Interviewer: How does a small protein hold a greasy helix and the strand beside it, when charged side chains ring the site? That is the problem posed by our target, a cupin domain protein from Eubacteriaceae.

The target sequence: MMAIKICAAIIDKEVPMFITNEQDHAFRHGDSGPKYFIHGPKLNFGIARVLPGEVYTAHRHPRMEEDFYVLEGHPTFIIDGKTHVGKPGDFIHMDPGEVHVIKNDTNAPCLYTITTTPFFEEGDKDEVVVDWA

The starting minibinder, 75 residues long: SYYNYYYGNYGGVSRRALDEIMDMLKDLSDRELSDVFRDLKDRFPEIFYMLRRALEMAAPSNPIARRLYRVIAQQ

In silico complex, binder last:
Amino acid sequence: MMAIKICAAIIDKEVPMFITNEQDHAFRHGDSGPKYFIHGPKLNFGIARVLPGEVYTAHRHPRMEEDFYVLEGHPTFIIDGKTHVGKPGDFIHMDPGEVHVIKNDTNAPCLYTITTTPFFEEGDKDEVVVDWA
Amino acid sequence: SYYNYYYGNYGGVSRRALDEIMDMLKDLSDRELSDVFRDLKDRFPEIFYMLRRALEMAAPSNPIARRLYRVIAQQ
Repeated sequence: MMAIKICAAIIDKEVPMFITNEQDHAFRHGDSGPKYFIHGPKLNFGIARVLPGEVYTAHRHPRMEEDFYVLEGHPTFIIDGKTHVGKPGDFIHMDPGEVHVIKNDTNAPCLYTITTTPFFEEGDKDEVVVDWA
Repeated sequence: SYYNYYYGNYGGVSRRALDEIMDMLKDLSDRELSDVFRDLKDRFPEIFYMLRRALEMAAPSNPIARRLYRVIAQQ
């Protein structure tokens, strides 16, 4: 109840111009995972770091579109069973409902941006069991 | 930072959003706050971390934010 109201208060307010540095924000898992700089009424933006051997298991977003832009490393993207080994400068677009796995099979960290639209809504992430990852 | 406060936002959380949240939470007990923040972290982890950072930025100049930060930092 209160948690939903807090989420809405942040997401429903447009934010005037601001500047922030990613080093002022913690990754979810300390030195890896996502971190977001904005959750707004029209889009959400952050970055994710994937350390060697880490796997973000299969999931989909029934409502949001999701884009990645690779900044560093060679993350592996598996989307509806199709594998692509990314490199810096690669752009990956996913429509709602496309099942994806992201993993780092290399010995160096990976870093990529995350953009999702529209606004974040509880339940817009389904964990999925797949036979190809 | 001072620049983010000066421009009326807290690391992607608007001043209006943070004021609304503080108004919702200011009269809750510490135990109630802990329950709310735990539920927030479990259901909306990215929002939880954004709120924690916003409260941290506001804490030097706002006693309500300072109290809320002390509680959210325990989660």

Designer: It has to fit the nonpolar surface while accommodating those charges. Every structure and binding effect we discuss is computed, not measured.

Interviewer: Take binder R53, in helix 4, which rests against target D24 and hydrogen-bonds to its backbone. What verdict would you give R53P?

Designer: Neutral; predicted binding is about flat, so the start remains the running best. The binder shifts, setting the proline against target H39. It gains hydrogen bonds to the backbone of target H39 and K13 but loses contact with F120 and E122. Those changes may roughly cancel.

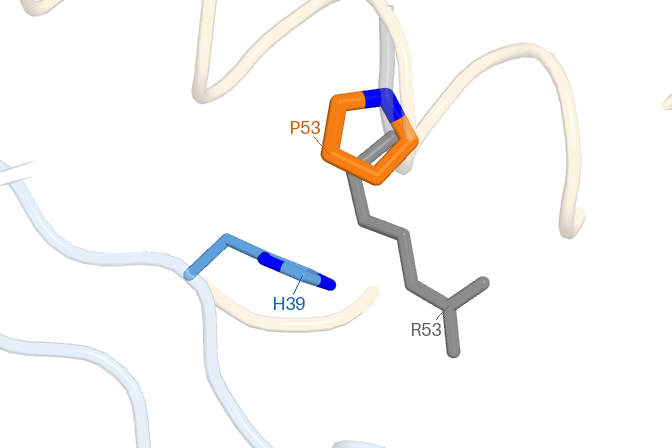
R53P near target H39, with the old side chain gray, the new one orange and target residues blue. In every panel, a dashed line is a polar contact in that particular model; the discussion ignores those that don't recur across predictions.

Interviewer: Binder A17, in helix 2, lies against target I10 and K13. Would the A17T mutant bind better or worse than the running best?

Designer: Worse, by prediction, and no reliable bound arrangement emerges. Threonine branches close to the backbone, which may crowd this spot or strain the helix.

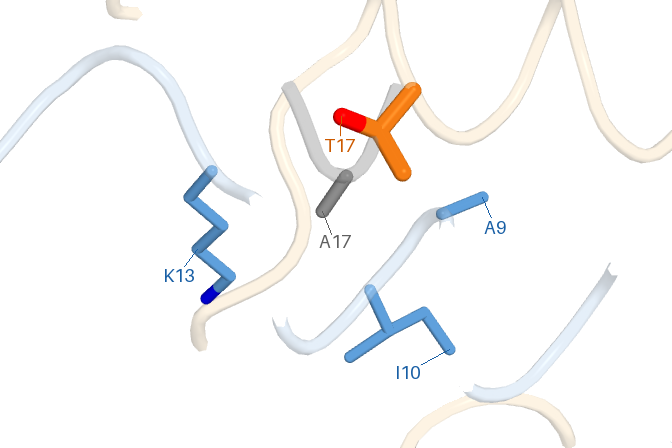
A17T beside target A9, I10 and K13.

Interviewer: In helix 3, binder L40 touches target A3 and I6. Does L40M make this a weaker binder?

Designer: Yes, it is predicted to be weaker, with its placement uncertain. Methionine is still nonpolar, so its longer, more flexible chain may be the difficulty.

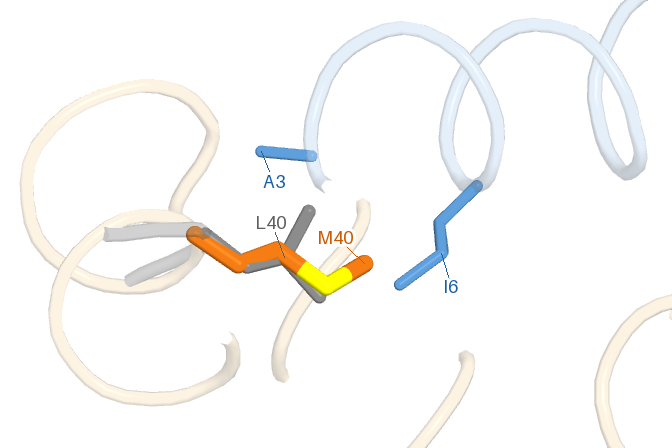
L40M with target A3 and I6.

Interviewer: R53V replaces the binder arginine that reaches target D24. If this mutant were made, would it lose grip?

Designer: Yes, its grip is expected to loosen, and it has no convincing docked position. Proline is tolerated here, so losing arginine cannot be the whole explanation. Perhaps valine fails to support the alternative seating seen with proline.

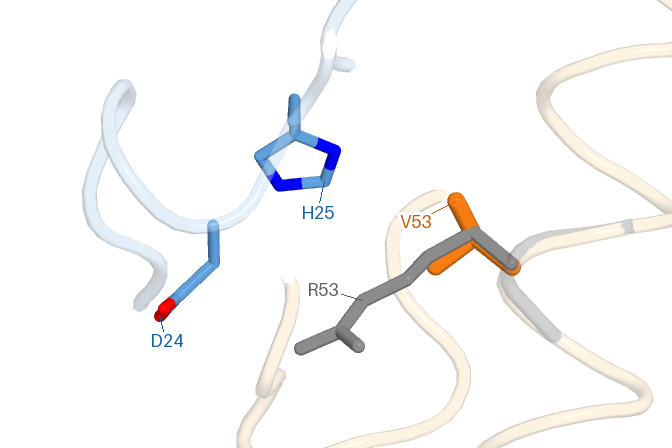
R53V near target D24 and H25.

Interviewer: What is your verdict on A17E, at the binder alanine facing target I10 and K13?

Designer: Unfavourable; predicted binding goes down. One might imagine a salt bridge to target K13, but no dependable pose supports that. Both threonine and glutamate do worse than alanine, which suggests there is little room.

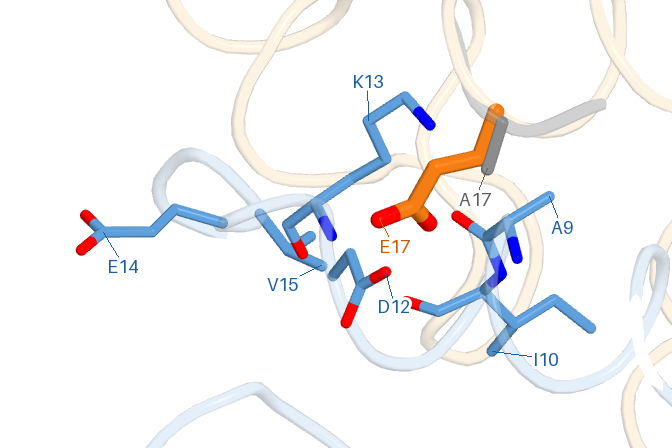
A17E among target A9, I10, D12, K13, E14 and V15.

Interviewer: Binder G11, in a loop, grazes target F18, while L51, in helix 4, just reaches target I6 and I10. Would G11T+L51V bind better or worse?

Designer: Worse than the running best in the prediction, with no trustworthy contacts to inspect. The loop may need glycine's flexibility, or the smaller valine may loosen the binder's own packing. The paired swaps leave that open.

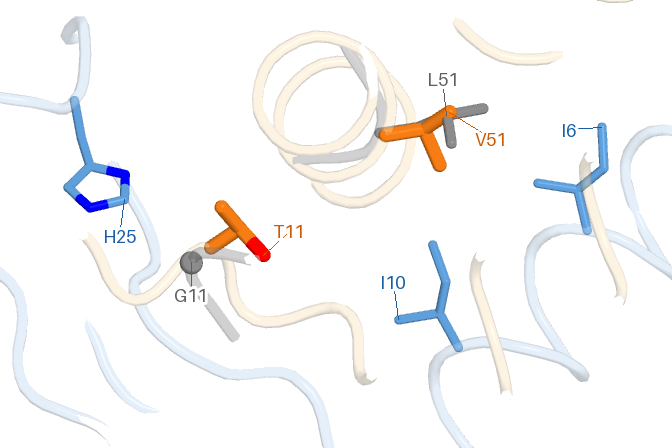
G11T+L51V with target I6, I10 and H25.

Interviewer: Binder R43, in helix 3, leans on target I4 and forms a salt bridge with E122. Does R43K+R53N, which also replaces the arginine at target D24, weaken binding?

Designer: Yes, computed binding is weaker, and the pose is unresolved. Lysine keeps the charge with different hydrogen-bonding geometry, and asparagine has much less reach than arginine. Either could matter.

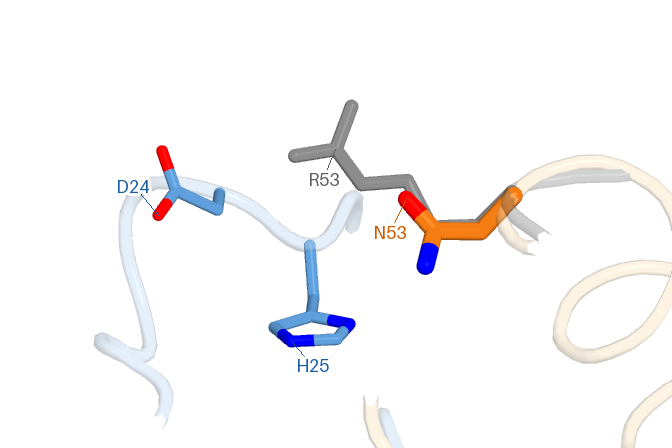
The R53N swap near target D24 and H25.

Interviewer: Binder D39, in helix 3, only brushes target A3. Would a D39I mutant lose grip?

Designer: Yes, its modelled grip loosens, leaving no clear placement. So faint an original contact does not explain that. Aspartate may instead serve the binder's own polar surface.

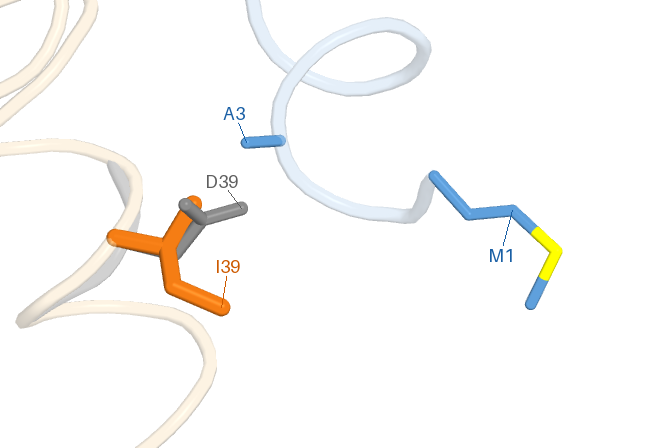
D39I beside target M1 and A3.

Interviewer: Binder L25, in helix 2, meets target M2 and I6, and binder R43 meets target I4 and E122. How would you judge L25K+R43Y?

Designer: Unfavourable; predicted binding falls, and the complex is poorly defined. One swap puts charge against a nonpolar patch and the other removes a salt bridge, but I cannot separate their effects.

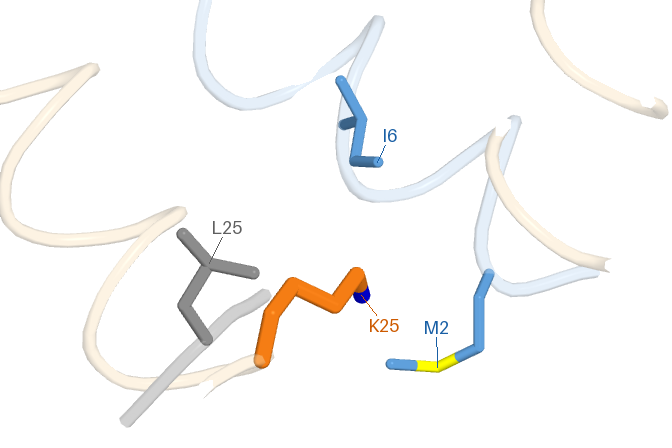
The L25K swap with target M2 and I6.

Interviewer: Back at binder L40, against target A3 and I6, would L40V bind better or worse than the running best?

Designer: Neither; it is predicted to be about the same, and is not kept. Valine retains both partners as the binder shifts. Binder L28 gains target M2, and binder M50 gains target I10 and P41, while losses include the salt bridge from binder E20 to target K13. Shortening this side chain seems easier to accommodate than lengthening it.

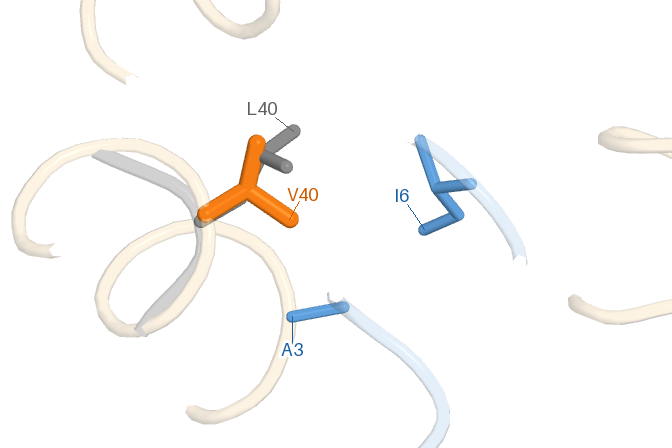
L40V with target A3 and I6.

Interviewer: Does R43V, replacing the binder's link to target I4 and E122, make it weaker?

Designer: No, predicted binding is essentially unchanged, so we stay with the start. Valine only skims target M1. The pose moves, bringing binder Y7 onto target V15 and P41 but separating binder E20 from target K13. The bridge to target E122 appears dispensable, perhaps because new packing compensates.

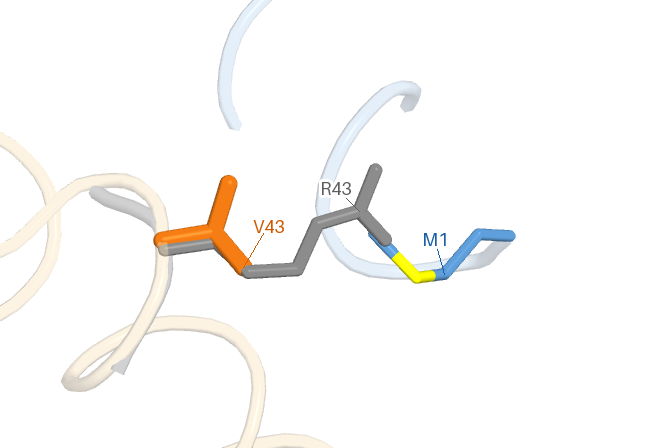
R43V near target M1.

Interviewer: Binder N4, in helix 1, has no lasting target contact. Binder I47, in helix 4, nestles among target C7, I10, I11 and H39. Would N4M+I47W lose grip?

Designer: Yes, its grip is expected to slacken, with no credible docking. Tryptophan is plausibly too bulky for the isoleucine's niche, although N4M could contribute.

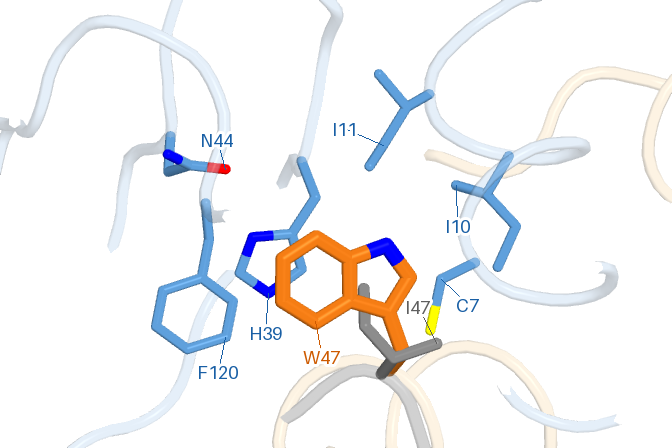
The I47W swap among target C7, I10, I11, H39, N44 and F120.

Interviewer: What verdict does L25F+D39A get? The binder's leucine contacts target M2 and I6, and its aspartate grazes target A3.

Designer: Unfavourable; computed binding drops, and the new contacts are uncertain. The aromatic ring may fit poorly, or losing aspartate may hurt, as D39I also suggests.

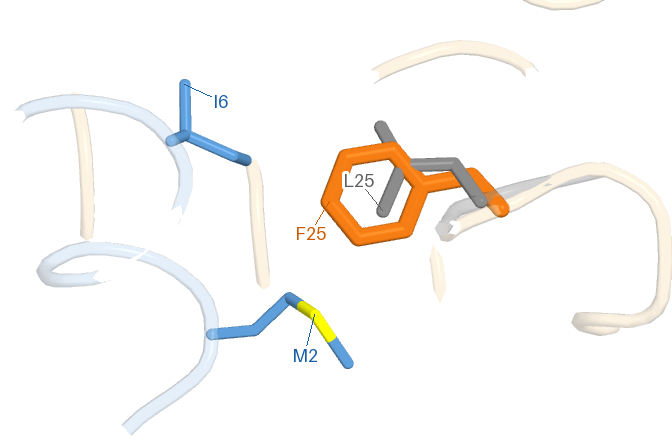
The L25F swap beside target M2 and I6.

Interviewer: Binder F44, in the loop before helix 4, sits among target A3, I4, C7, F120 and E122. Would F44Q bind better or worse?

Designer: Worse than the running best, as modelled, and without a settled pose. Phenylalanine spans the target's helix and a neighbouring loop, and polar glutamine probably cannot replace that broad nonpolar face.

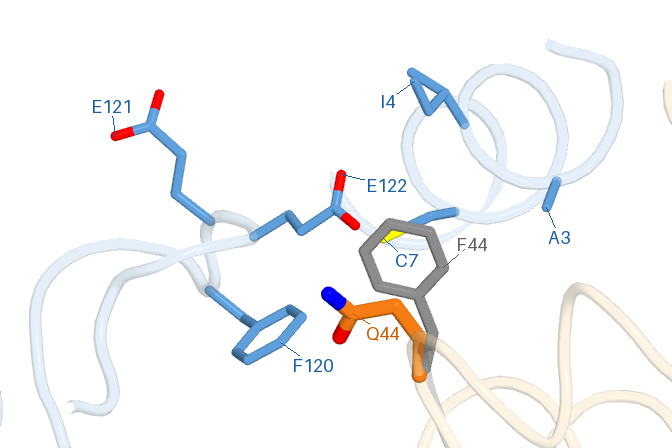
F44Q among target A3, I4, C7, F120, E121 and E122.

Interviewer: Binder E46, early in helix 4, forms a salt bridge with target R28 and touches Y36. Does E46G make the binder weaker?

Designer: No, it is predicted to be far stronger, and this mutant becomes the running best. Glycine makes only glancing contact with target R28 and H39, so its contacts do not explain the gain. Removing the side chain may let helix 4 settle against the target's strand, or avoid the cost of stripping water from a charge.

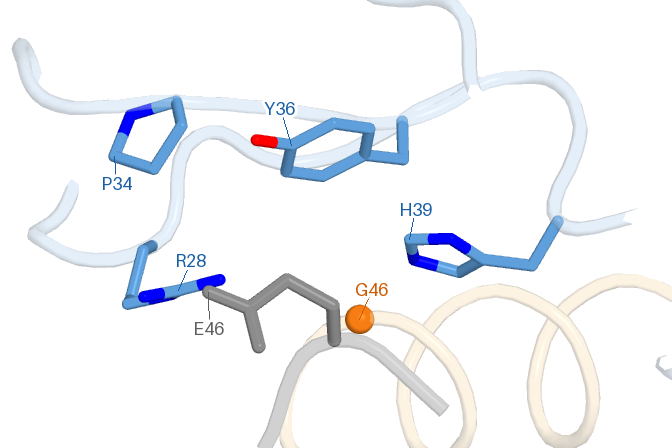
E46G near target R28, P34, Y36 and H39.

Interviewer: With E46G carried forward, binder Y7 in helix 1 touches target M17, and binder Y49 in helix 4 lies on target A26 and R28. Would adding Y7S+Y49F cost it grip?

Designer: No, its predicted grip tightens, and both swaps join the running best. Serine has no persistent target contact, while phenylalanine keeps target A26 and R28. The ring apparently suffices without its hydroxyl, but either swap could supply the gain.

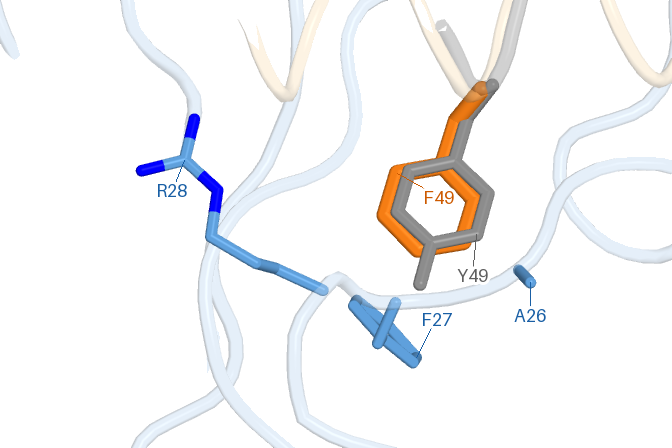
The Y49F swap beside target A26, F27 and R28.

Interviewer: In that design's loops, S14 lightly touches target K13, E14 and V15, and binder L28 just reaches target M2. Your verdict on S14K+L28Y?

Designer: Strongly unfavourable; predicted binding goes far down, so neither is kept. Tyrosine rests on target M2, but lysine finds no steady partner. The binder shifts, and its R16, A17 and L25 lose target K13, I10 and I6, respectively. Either swap might be displacing helix 2.

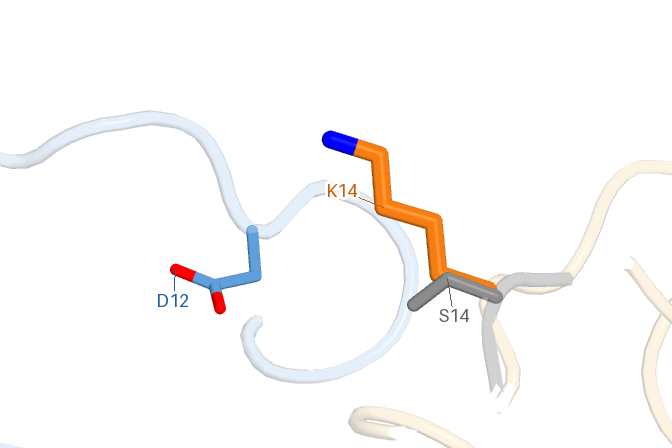
The S14K swap near target D12.

Interviewer: Binder N9, in a loop, now lies against target V15 and P16, while binder L40 still covers target A3 and I6. Would N9F+L40Q bind better or worse than the running best?

Designer: Far worse, by prediction. Phenylalanine contacts target F18 instead, and glutamine stays against target A3 and I6. Binder L25 loses target I6, and binder R43 loses target I4. Burying a polar amide is a plausible cost, though N9F may share the blame.

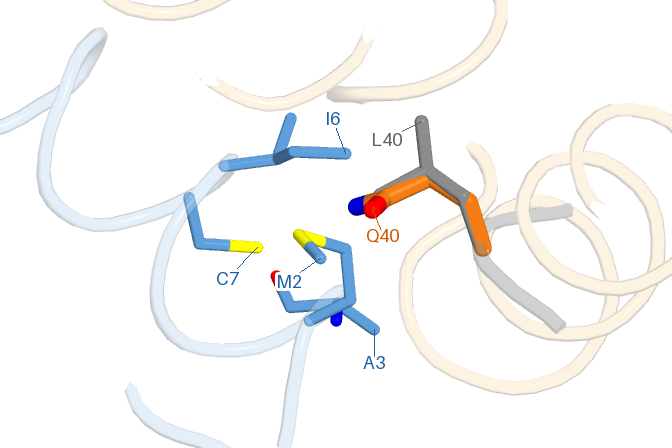
The L40Q swap with target M2, A3, I6 and C7.

Interviewer: Which design comes out best overall?

Designer: The one carrying Y7S+E46G+Y49F. It is predicted to bind far better than the start, with a confidently modelled interface.

Its sequence: SYYNYYSGNYGGVSRRALDEIMDMLKDLSDRELSDVFRDLKDRFPGIFFMLRRALEMAAPSNPIARRLYRVIAQQ

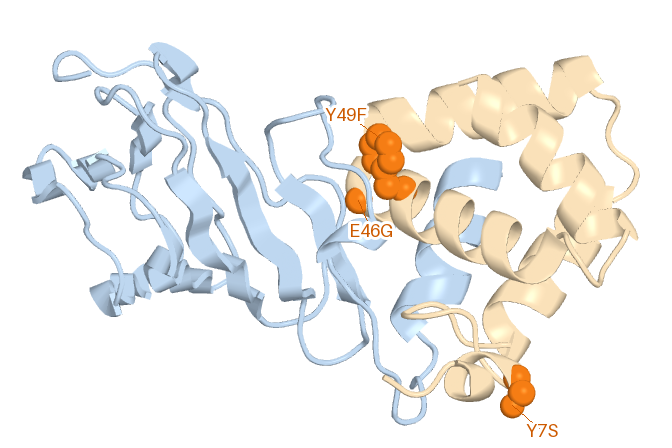
The whole final complex, with the target pale blue, the binder pale orange and the changes Y7S, E46G and Y49F marked by orange spheres.

Interviewer: So what does this target want from a binder?

Designer: The predictions favour a closely fitted nonpolar surface around the target's first helix. Binder A17, I21, M24, L25, V36, L40, F44 and I47 provide it, while binder M50 covers the target strand from Y36 to H39. They favour small alanine at binder position 17, leucine or valine at 40, and the aromatic ring at 44. The clearest gain comes from glycine at 46, even at the price of a salt bridge. Serine at 7 and phenylalanine at 49 are supported only as a pair.

Around the edge, binder E20, R43 and R53 pair with target K13, E122 and D24, although mutants of the starting design can give up each contact and fare about the same. The predictions argue against threonine or glutamate at binder position 17, isoleucine at 39, methionine at 40, glutamine at 44 and valine at 53. More tentatively, since the evidence comes from paired swaps, they discourage extra bulk at 25 or 47 and polar or charged side chains at 25 or 40.